Q: Which surface of the flagella cluster protein does this antibody Fv cover?

Target: METLGDGDGPIDVHDYRHGLKLLKETRETSHWANKRGYACPACGKPFEQLFISEKTDNTFTPSSVTPFCIRHEPDRILMFRH

Starting binder: VH: QVQLQESGPGLVAPSQSLSITCTVSGFFRSNSVMNWVRQPPGKGLEWLGMIWSKDKKYYNSALKSRLSISKDNSKSQVFLKMNSLHTDDTARYYCARLVPTAFDYWGQGTTLTVSS VL: DIVLTQSPASLSASVGETVTITCRASGNIEDLLAWYQQKQGKSPQLLVYYADDLEDGVPSRFSGSGSGTQYSLKINSLQPEDFGSYYCQHAYTDVITFGGGTKLEIK

Predicted structure:
């Protein structure tokens, strides 16, 4: 099972193009489906979706008791929804 | 909505160099993967290369020695340079966005004719 | 580099018929295959990505299928606007290639 972001530095989604499918995007955000069962770098479990945001302020509404994980990178956040 | 427009010289003599500009309108994310694709008259599509958000570049294996792709994020522009032109380089040249495995936006293309 | 071989190179069909175009890869591309339609004098338009996912706004009469090295585009109940050229494309490696194309003409 491959973990997203095994290398140093920010995650590049194009390195994982074999299993990430873009669902939607805006100027500063993107949503991705995990089609290959990549593991979350924070918890080690497969995630369902990845949200990437370059916005300063972000609002999340939890949909369940299932945990989500956040990775903070220099110019953006990545949120892994399980 | 993203829109792409190519501009180039139209007619160039053999052995000279080509420079084509792709201008992106709408929104342009700094992490977009921009590509160049050409199509000779009556023939199929040929990928030329791409440039990634951190200036990683990949090129068509057969053409790599003659190609250079660059970008200017502040102007929302991507550039193709091709040296040592031959008549076989006559084609319509497109810019296109890769996300992450398919080209979802294409420019209208600009025609290059290489003729003496 | 991975070579994509499309067949047939040309195809004639009548409105209302169902056609299938195939794309064979020289190595496993793990469903990282897209299909494009190109009408005369126009830019290509994305139809299908990830082998079988339909791009938004593409009519449901288009469908993609396949896995590994064998892929197909099916067009049910052809309409007059479906005539043109079709290309497959992979992005499995960092060197992207297209198939040679299939020209679909009205019979």
């Amino acid at each position: 099972m491959e973990t997203l972001g095994d290398g140093d530095g920010p995650i590049d989604v194009h390195d994982y193009r074999h299993g990430l499918k873009l669902l939607k995007e805006t100027r500063e955000t993107s949503h991705w489906a995990n089609k290959r069962g990549y593991a979350c770098p924070a918890c080690g479990k497969p995630f369902e979706q990845l949200f990437i945001s370059e916005k300063t302020d972000n609002t999340f509404t939890p949909s369940s008791v299932t945990p989500f994980c956040i990775r903070h990178e220099p110019d953006r956040i990545l949120m892994f929804r399980h | 909505q993203v829109q792409l427009q190519e501009s180039g010289p139209g007619l160039v003599a053999p052995s000279q160099s080509l420079s084509i500009t792709c201008t992106v309108s709408g929104f342009f994310r700094s992490n977009s993967v921009m590509n160049w694709v050409r199509q000779p008259p009556g023939k199929g599509l040929e990928w030329l290369g791409m440039i990634w958000s951190k200036d990683k570049k990949y090129y068509n294996s057969a053409l790599k020695s003659r190609l250079s792709i660059s970008k200017d994020n502040s102007k929302s522009q991507v550039f193709l340079k091709m040296n040592s032109l031959h008549t076989d380089d006559t084609a319509r040249y497109y810019c296109a966005r890769l996300v992450p495995t398919a080209f979802d936006y294409w420019g209208q293309g600009t025609t290059l004719t290489v003729s003496s | 580099d991975i070579v994509l071989t499309q067949s047939p190179a040309s195809l004639s069909a009548s409105v209302g018929e169902t056609v299938t175009i195939t794309c064979r890869a020289s190595g496993n591309i793990e469903d990282l295959l897209a299909w494009y339609q190109q009408k005369q004098g126009k830019s290509p338009q994305l139809l299908v990505y990830y082998a079988d996912d339909l791009e938004d706004g593409v009519p449901s009469r288009f469908s993609g299928s396949g896995s590994g090295t064998q892929y197909s585009l099916k067009i049910n109940s052809l309409q007059p606007e479906d005539f043109g050229s079709y290309y497959c494309q992979h992005a499995y490696t960092d060197v992207i290639t297209f198939g040679g194309g299939t020209k679909l003409e009205i019979k």

A: It covers a loop bearing His18 and Arg17, neighbouring His14, and a strand running through Lys21 toward Glu25. Binder residues carry H: or L: for heavy or light chain, target residues have no prefix, and numbering is sequential along each chain. All structures and outcomes here are computed predictions, plausible but unverified by experiment.

Q: Taking the best design so far as the template, do H:Gly26Pro and H:Arg97Gly together strengthen its hold?

A: No, predicted binding gets far weaker, and the mutant has no reliable placement. H:Gly26 in CDR-H1 only grazed Arg27, while H:Arg97 in CDR-H3 formed a salt bridge with Glu25. Losing that bridge or stiffening the backbone could be responsible.

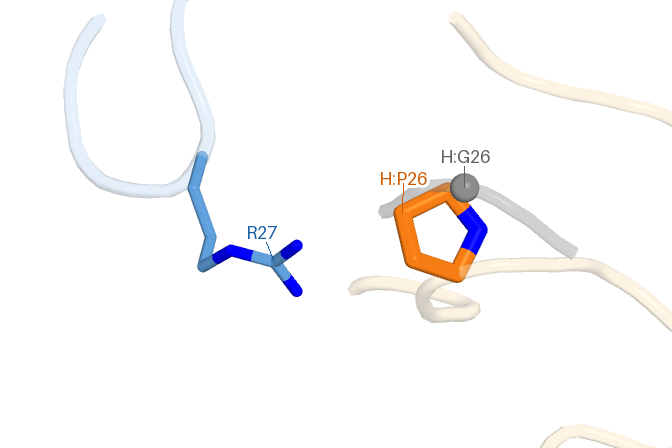
H:Gly26Pro near Arg27, overlaid on the earlier design's pose, with the old side chain gray, the new orange and target residues blue. Dashes in these pictures mark polar contacts in a single prediction; the text follows the consensus of the predictions, so the two can differ.

Q: Does H:Pro100Ser sacrifice binding strength?

A: No, predicted strength improves greatly, and this becomes the template. The CDR-H3 proline rested against His14, Arg17 and Trp32. Serine instead hydrogen-bonds to the Leu20 backbone, while H:Asn31 gains contact with His14. A small polar group probably suits the exposed strand backbone.

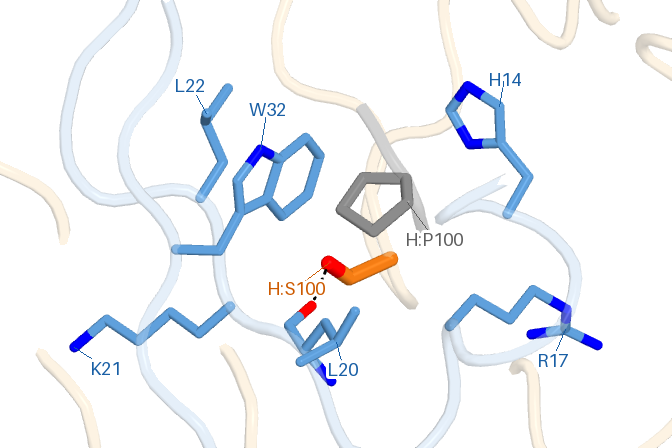
H:Pro100Ser with His14, Arg17, Leu20 and Trp32.

Q: Which direction does affinity move with L:Tyr49Phe?

A: Nowhere much in the model, so the template stays. This framework position keeps its packing against Lys21 but loses its hydrogen bond to it, suggesting the hydroxyl is dispensable.

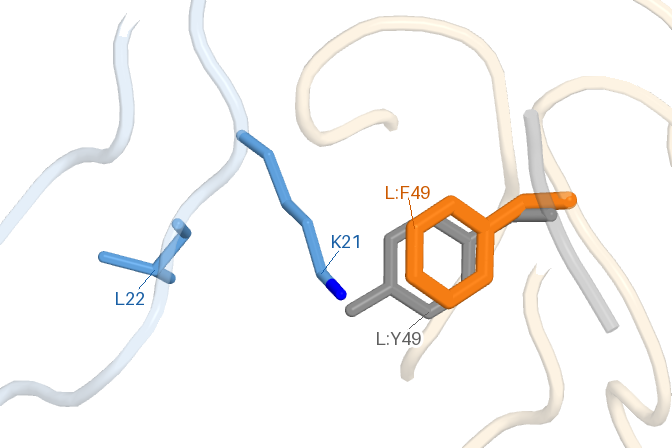
L:Tyr49Phe with Lys21 and Leu22.

Q: How does L:Tyr50Ile compare with the template?

A: Its predicted affinity falls short. The CDR-L2 tyrosine lay against His18, Lys21 and Lys35 and hydrogen-bonded to the Arg17 backbone. Isoleucine retains only Lys21, probably lacking the reach and the hydroxyl, and heavy-chain contacts with His14 and Arg17 are lost too.

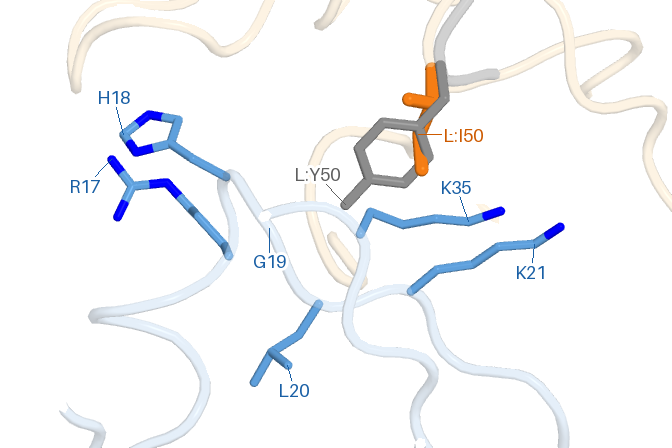
L:Tyr50Ile with Arg17, His18, Lys21 and Lys35.

Q: Tell me whether H:Trp52Tyr with L:Tyr92Lys affects binding.

A: It seems to: predicted binding improves, and both are carried forward. In CDR-H2, tyrosine keeps tryptophan's contact with His14 and replaces packing against Arg17 with a hydrogen bond. In CDR-L3, lysine gives up packing against His18 but preserves the backbone hydrogen bond to it. Elsewhere, H:Asn31 bonds to Asp12 and H:Leu98 meets Arg17. Neither mutation can be credited alone.

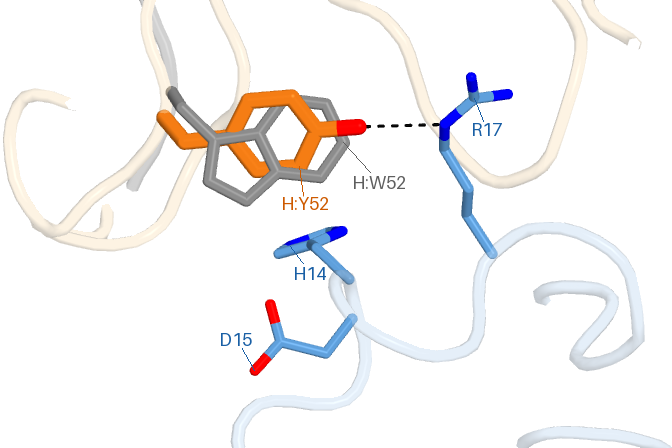
H:Trp52Tyr with His14, Asp15 and Arg17.

Q: Before I order H:Thr101Tyr, does it hurt binding?

A: Yes, predicted binding suffers badly. Both residues merely brush Arg17 and His18 from CDR-H3, but L:Tyr50 loses its backbone hydrogen bonds to them and its contact with Lys21. The bulky ring may disturb the neighbouring light-chain loop.

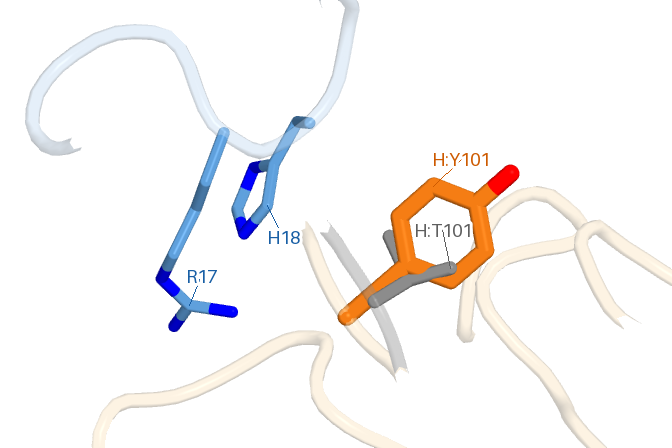
H:Thr101Tyr with Arg17 and His18.

Q: Does H:Arg29Phe strengthen the hold?

A: No, modelled binding gets weaker. The CDR-H1 arginine hydrogen-bonded to the backbone of Thr26 and Arg27, which phenylalanine's ring cannot do. It finds no lasting contact, and nearby H:Phe27 also leaves that stretch, suggesting arginine anchors the loop.

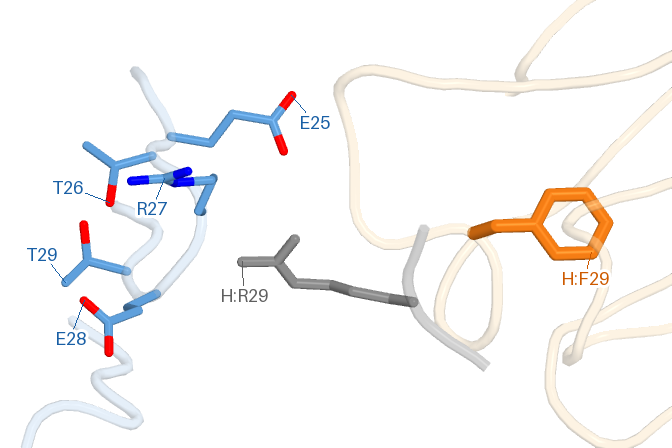
H:Arg29Phe with Glu25, Thr26 and Arg27.

Q: Does L:Tyr49Leu sacrifice binding strength?

A: No, predicted strength improves, making this the template. Leucine sits against Lys21 as tyrosine did, and L:Tyr50 even loses a bond to the His18 backbone, so the contacts don't explain the gain.

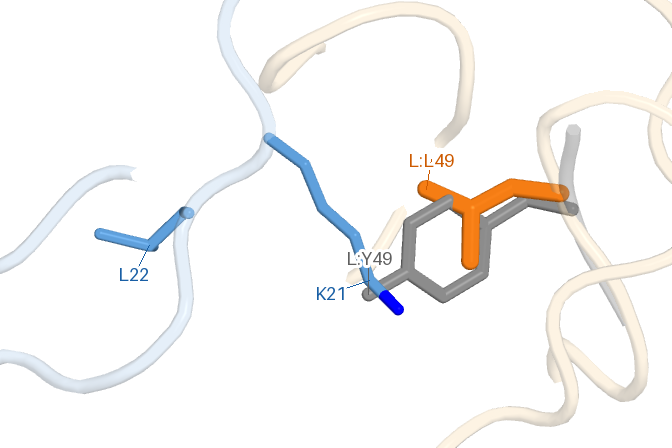
L:Tyr49Leu with Lys21 and Leu22.

Q: Which way does affinity move with L:Asp53Glu?

A: It is expected to stay put, as does the template. The longer CDR-L2 side chain loses packing against Lys21 but keeps the salt bridges to Lys21 and Lys35. Charge seems to matter more than length.

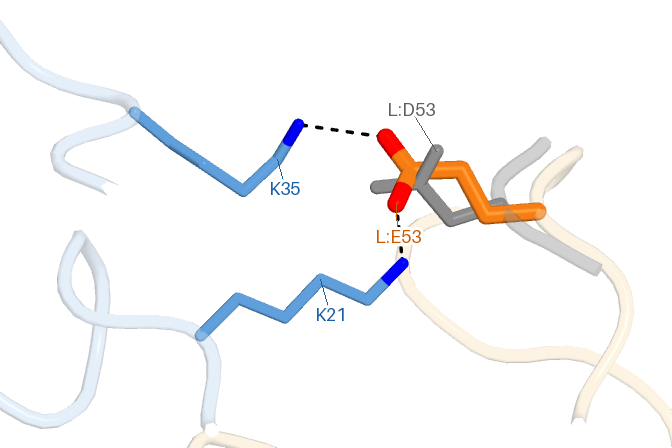
L:Asp53Glu with Lys21 and Lys35.

Q: How does H:Val33Ile combined with L:Asp53Glu compare?

A: It closely matches the template's predicted affinity and isn't kept. Isoleucine in CDR-H1 contacts His14 as valine did, although H:Tyr52 loses that contact. Glutamate again pairs with both lysines.

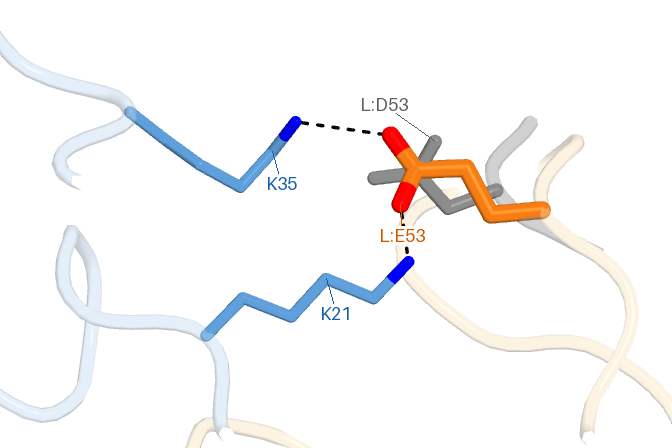
L:Asp53Glu in this double mutant, with Lys21 and Lys35.

Q: Does H:Ser53Ala affect binding?

A: It doesn't appear to in the model, so serine stays. Alanine removes a CDR-H2 hydrogen bond to Asp12, while L:Glu30 gains a backbone bond to Arg36. The lost bond may be worth little, or be offset.

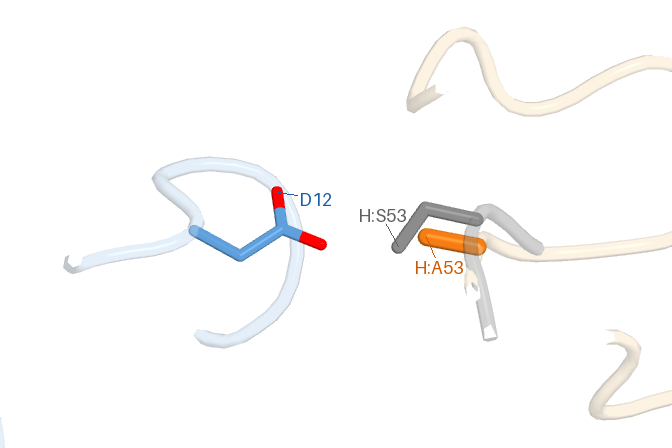
H:Ser53Ala with Asp12.

Q: Would H:Leu98Asn with L:Asp53Glu hurt binding?

A: Yes, predicted binding suffers severely. Leucine in CDR-H3 leaned on Arg17, whereas asparagine has no steady partner, and CDR-H1 loses contacts with Asp12, His14 and Glu25. Glutamate keeps its salt bridges and was neutral alone, which points to the loss of hydrophobic leucine.

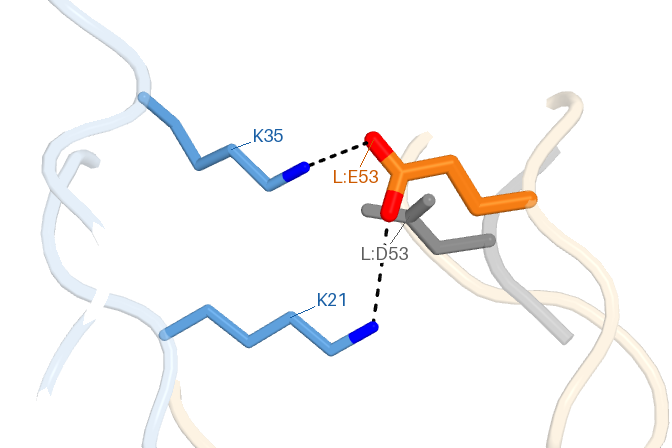
L:Asp53Glu with Lys21 and Lys35, in the mutant also carrying H:Leu98Asn.

Q: Do H:Arg97His and H:Ser100Gln strengthen the hold?

A: No, predicted binding is far weaker, with no dependable docking. Arginine paired with Glu25, and serine bonded to the backbone of Leu20 and Leu22. Histidine is shorter and mostly uncharged, and glutamine may be too long; either could be to blame.

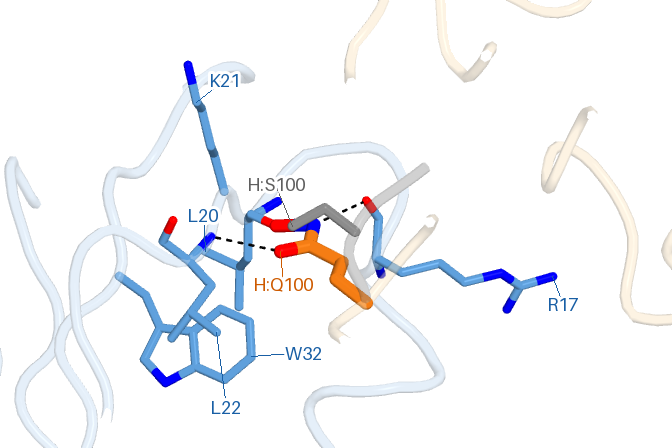
H:Ser100Gln with Leu20, Lys21 and Leu22.

Q: Does L:Leu49Val sacrifice strength?

A: No, predicted strength is preserved, and leucine stays. Valine still touches Lys21, while H:Ser100 and L:Tyr50 shift their backbone partners. Given the phenylalanine result, this position seems to prefer aliphatic side chains to rings.

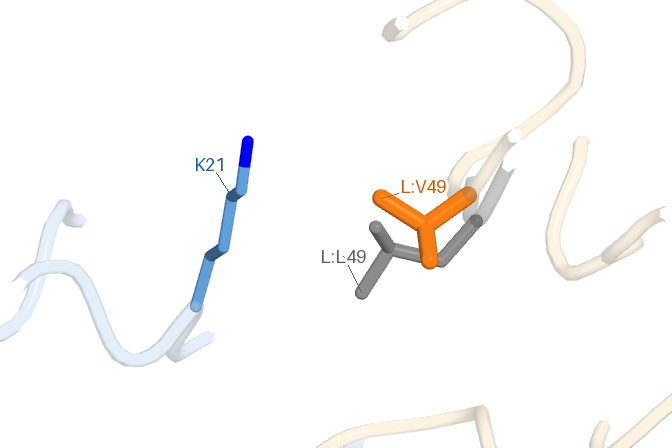
L:Leu49Val with Lys21.

Q: Where does affinity go with L:Asp94Ser?

A: Predicted affinity barely moves, and the template stands. Serine gives up a CDR-L3 salt bridge with Arg17, perhaps cheaply because other binder residues also hold that arginine.

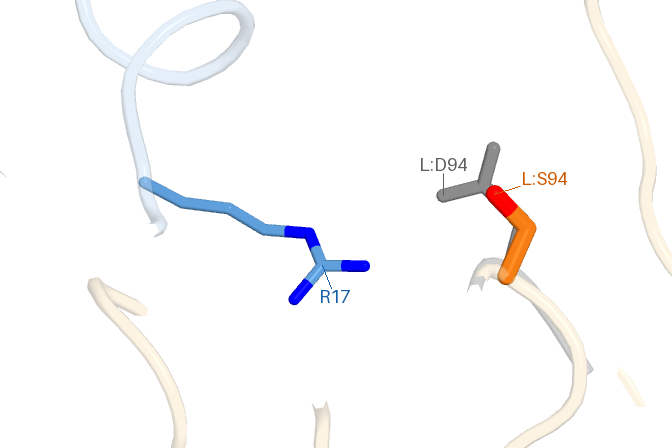
L:Asp94Ser with Arg17.

Q: Which design is best overall?

A: The one carrying H:Pro100Ser, H:Trp52Tyr, L:Tyr92Lys and L:Tyr49Leu. It is predicted to bind far better than the start, with a confidently modelled interface.

Final binder: VH: QVQLQESGPGLVAPSQSLSITCTVSGFFRSNSVMNWVRQPPGKGLEWLGMIYSKDKKYYNSALKSRLSISKDNSKSQVFLKMNSLHTDDTARYYCARLVSTAFDYWGQGTTLTVSS VL: DIVLTQSPASLSASVGETVTITCRASGNIEDLLAWYQQKQGKSPQLLVLYADDLEDGVPSRFSGSGSGTQYSLKINSLQPEDFGSYYCQHAKTDVITFGGGTKLEIK

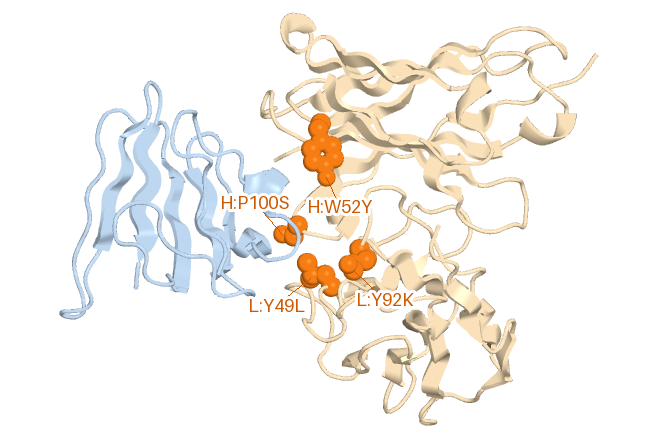
The final complex, with the target pale blue, the binder pale orange and side chains differing from the start as orange spheres.

Q: What does this target want from a binder?

A: The predictions favor hydrogen bonds to its exposed backbone, from small H:Ser100, long H:Arg29 and aromatic L:Tyr50. They favor hydrophobic H:Leu98 against Arg17 and leucine or valine at L:49 against Lys21, with either acid at L:53 facing Lys21 and Lys35. H:Tyr52 and L:Lys92 are supported as a pair. H:Arg97 opposite Glu25 looks worth keeping, though it was never changed alone. H:Ser53 and L:Asp94 appear more forgiving.

The predictions disfavor proline at H:100, a bulky ring at H:101, a polar replacement for H:Leu98, and purely hydrophobic substitutes for H:Arg29 or L:Tyr50.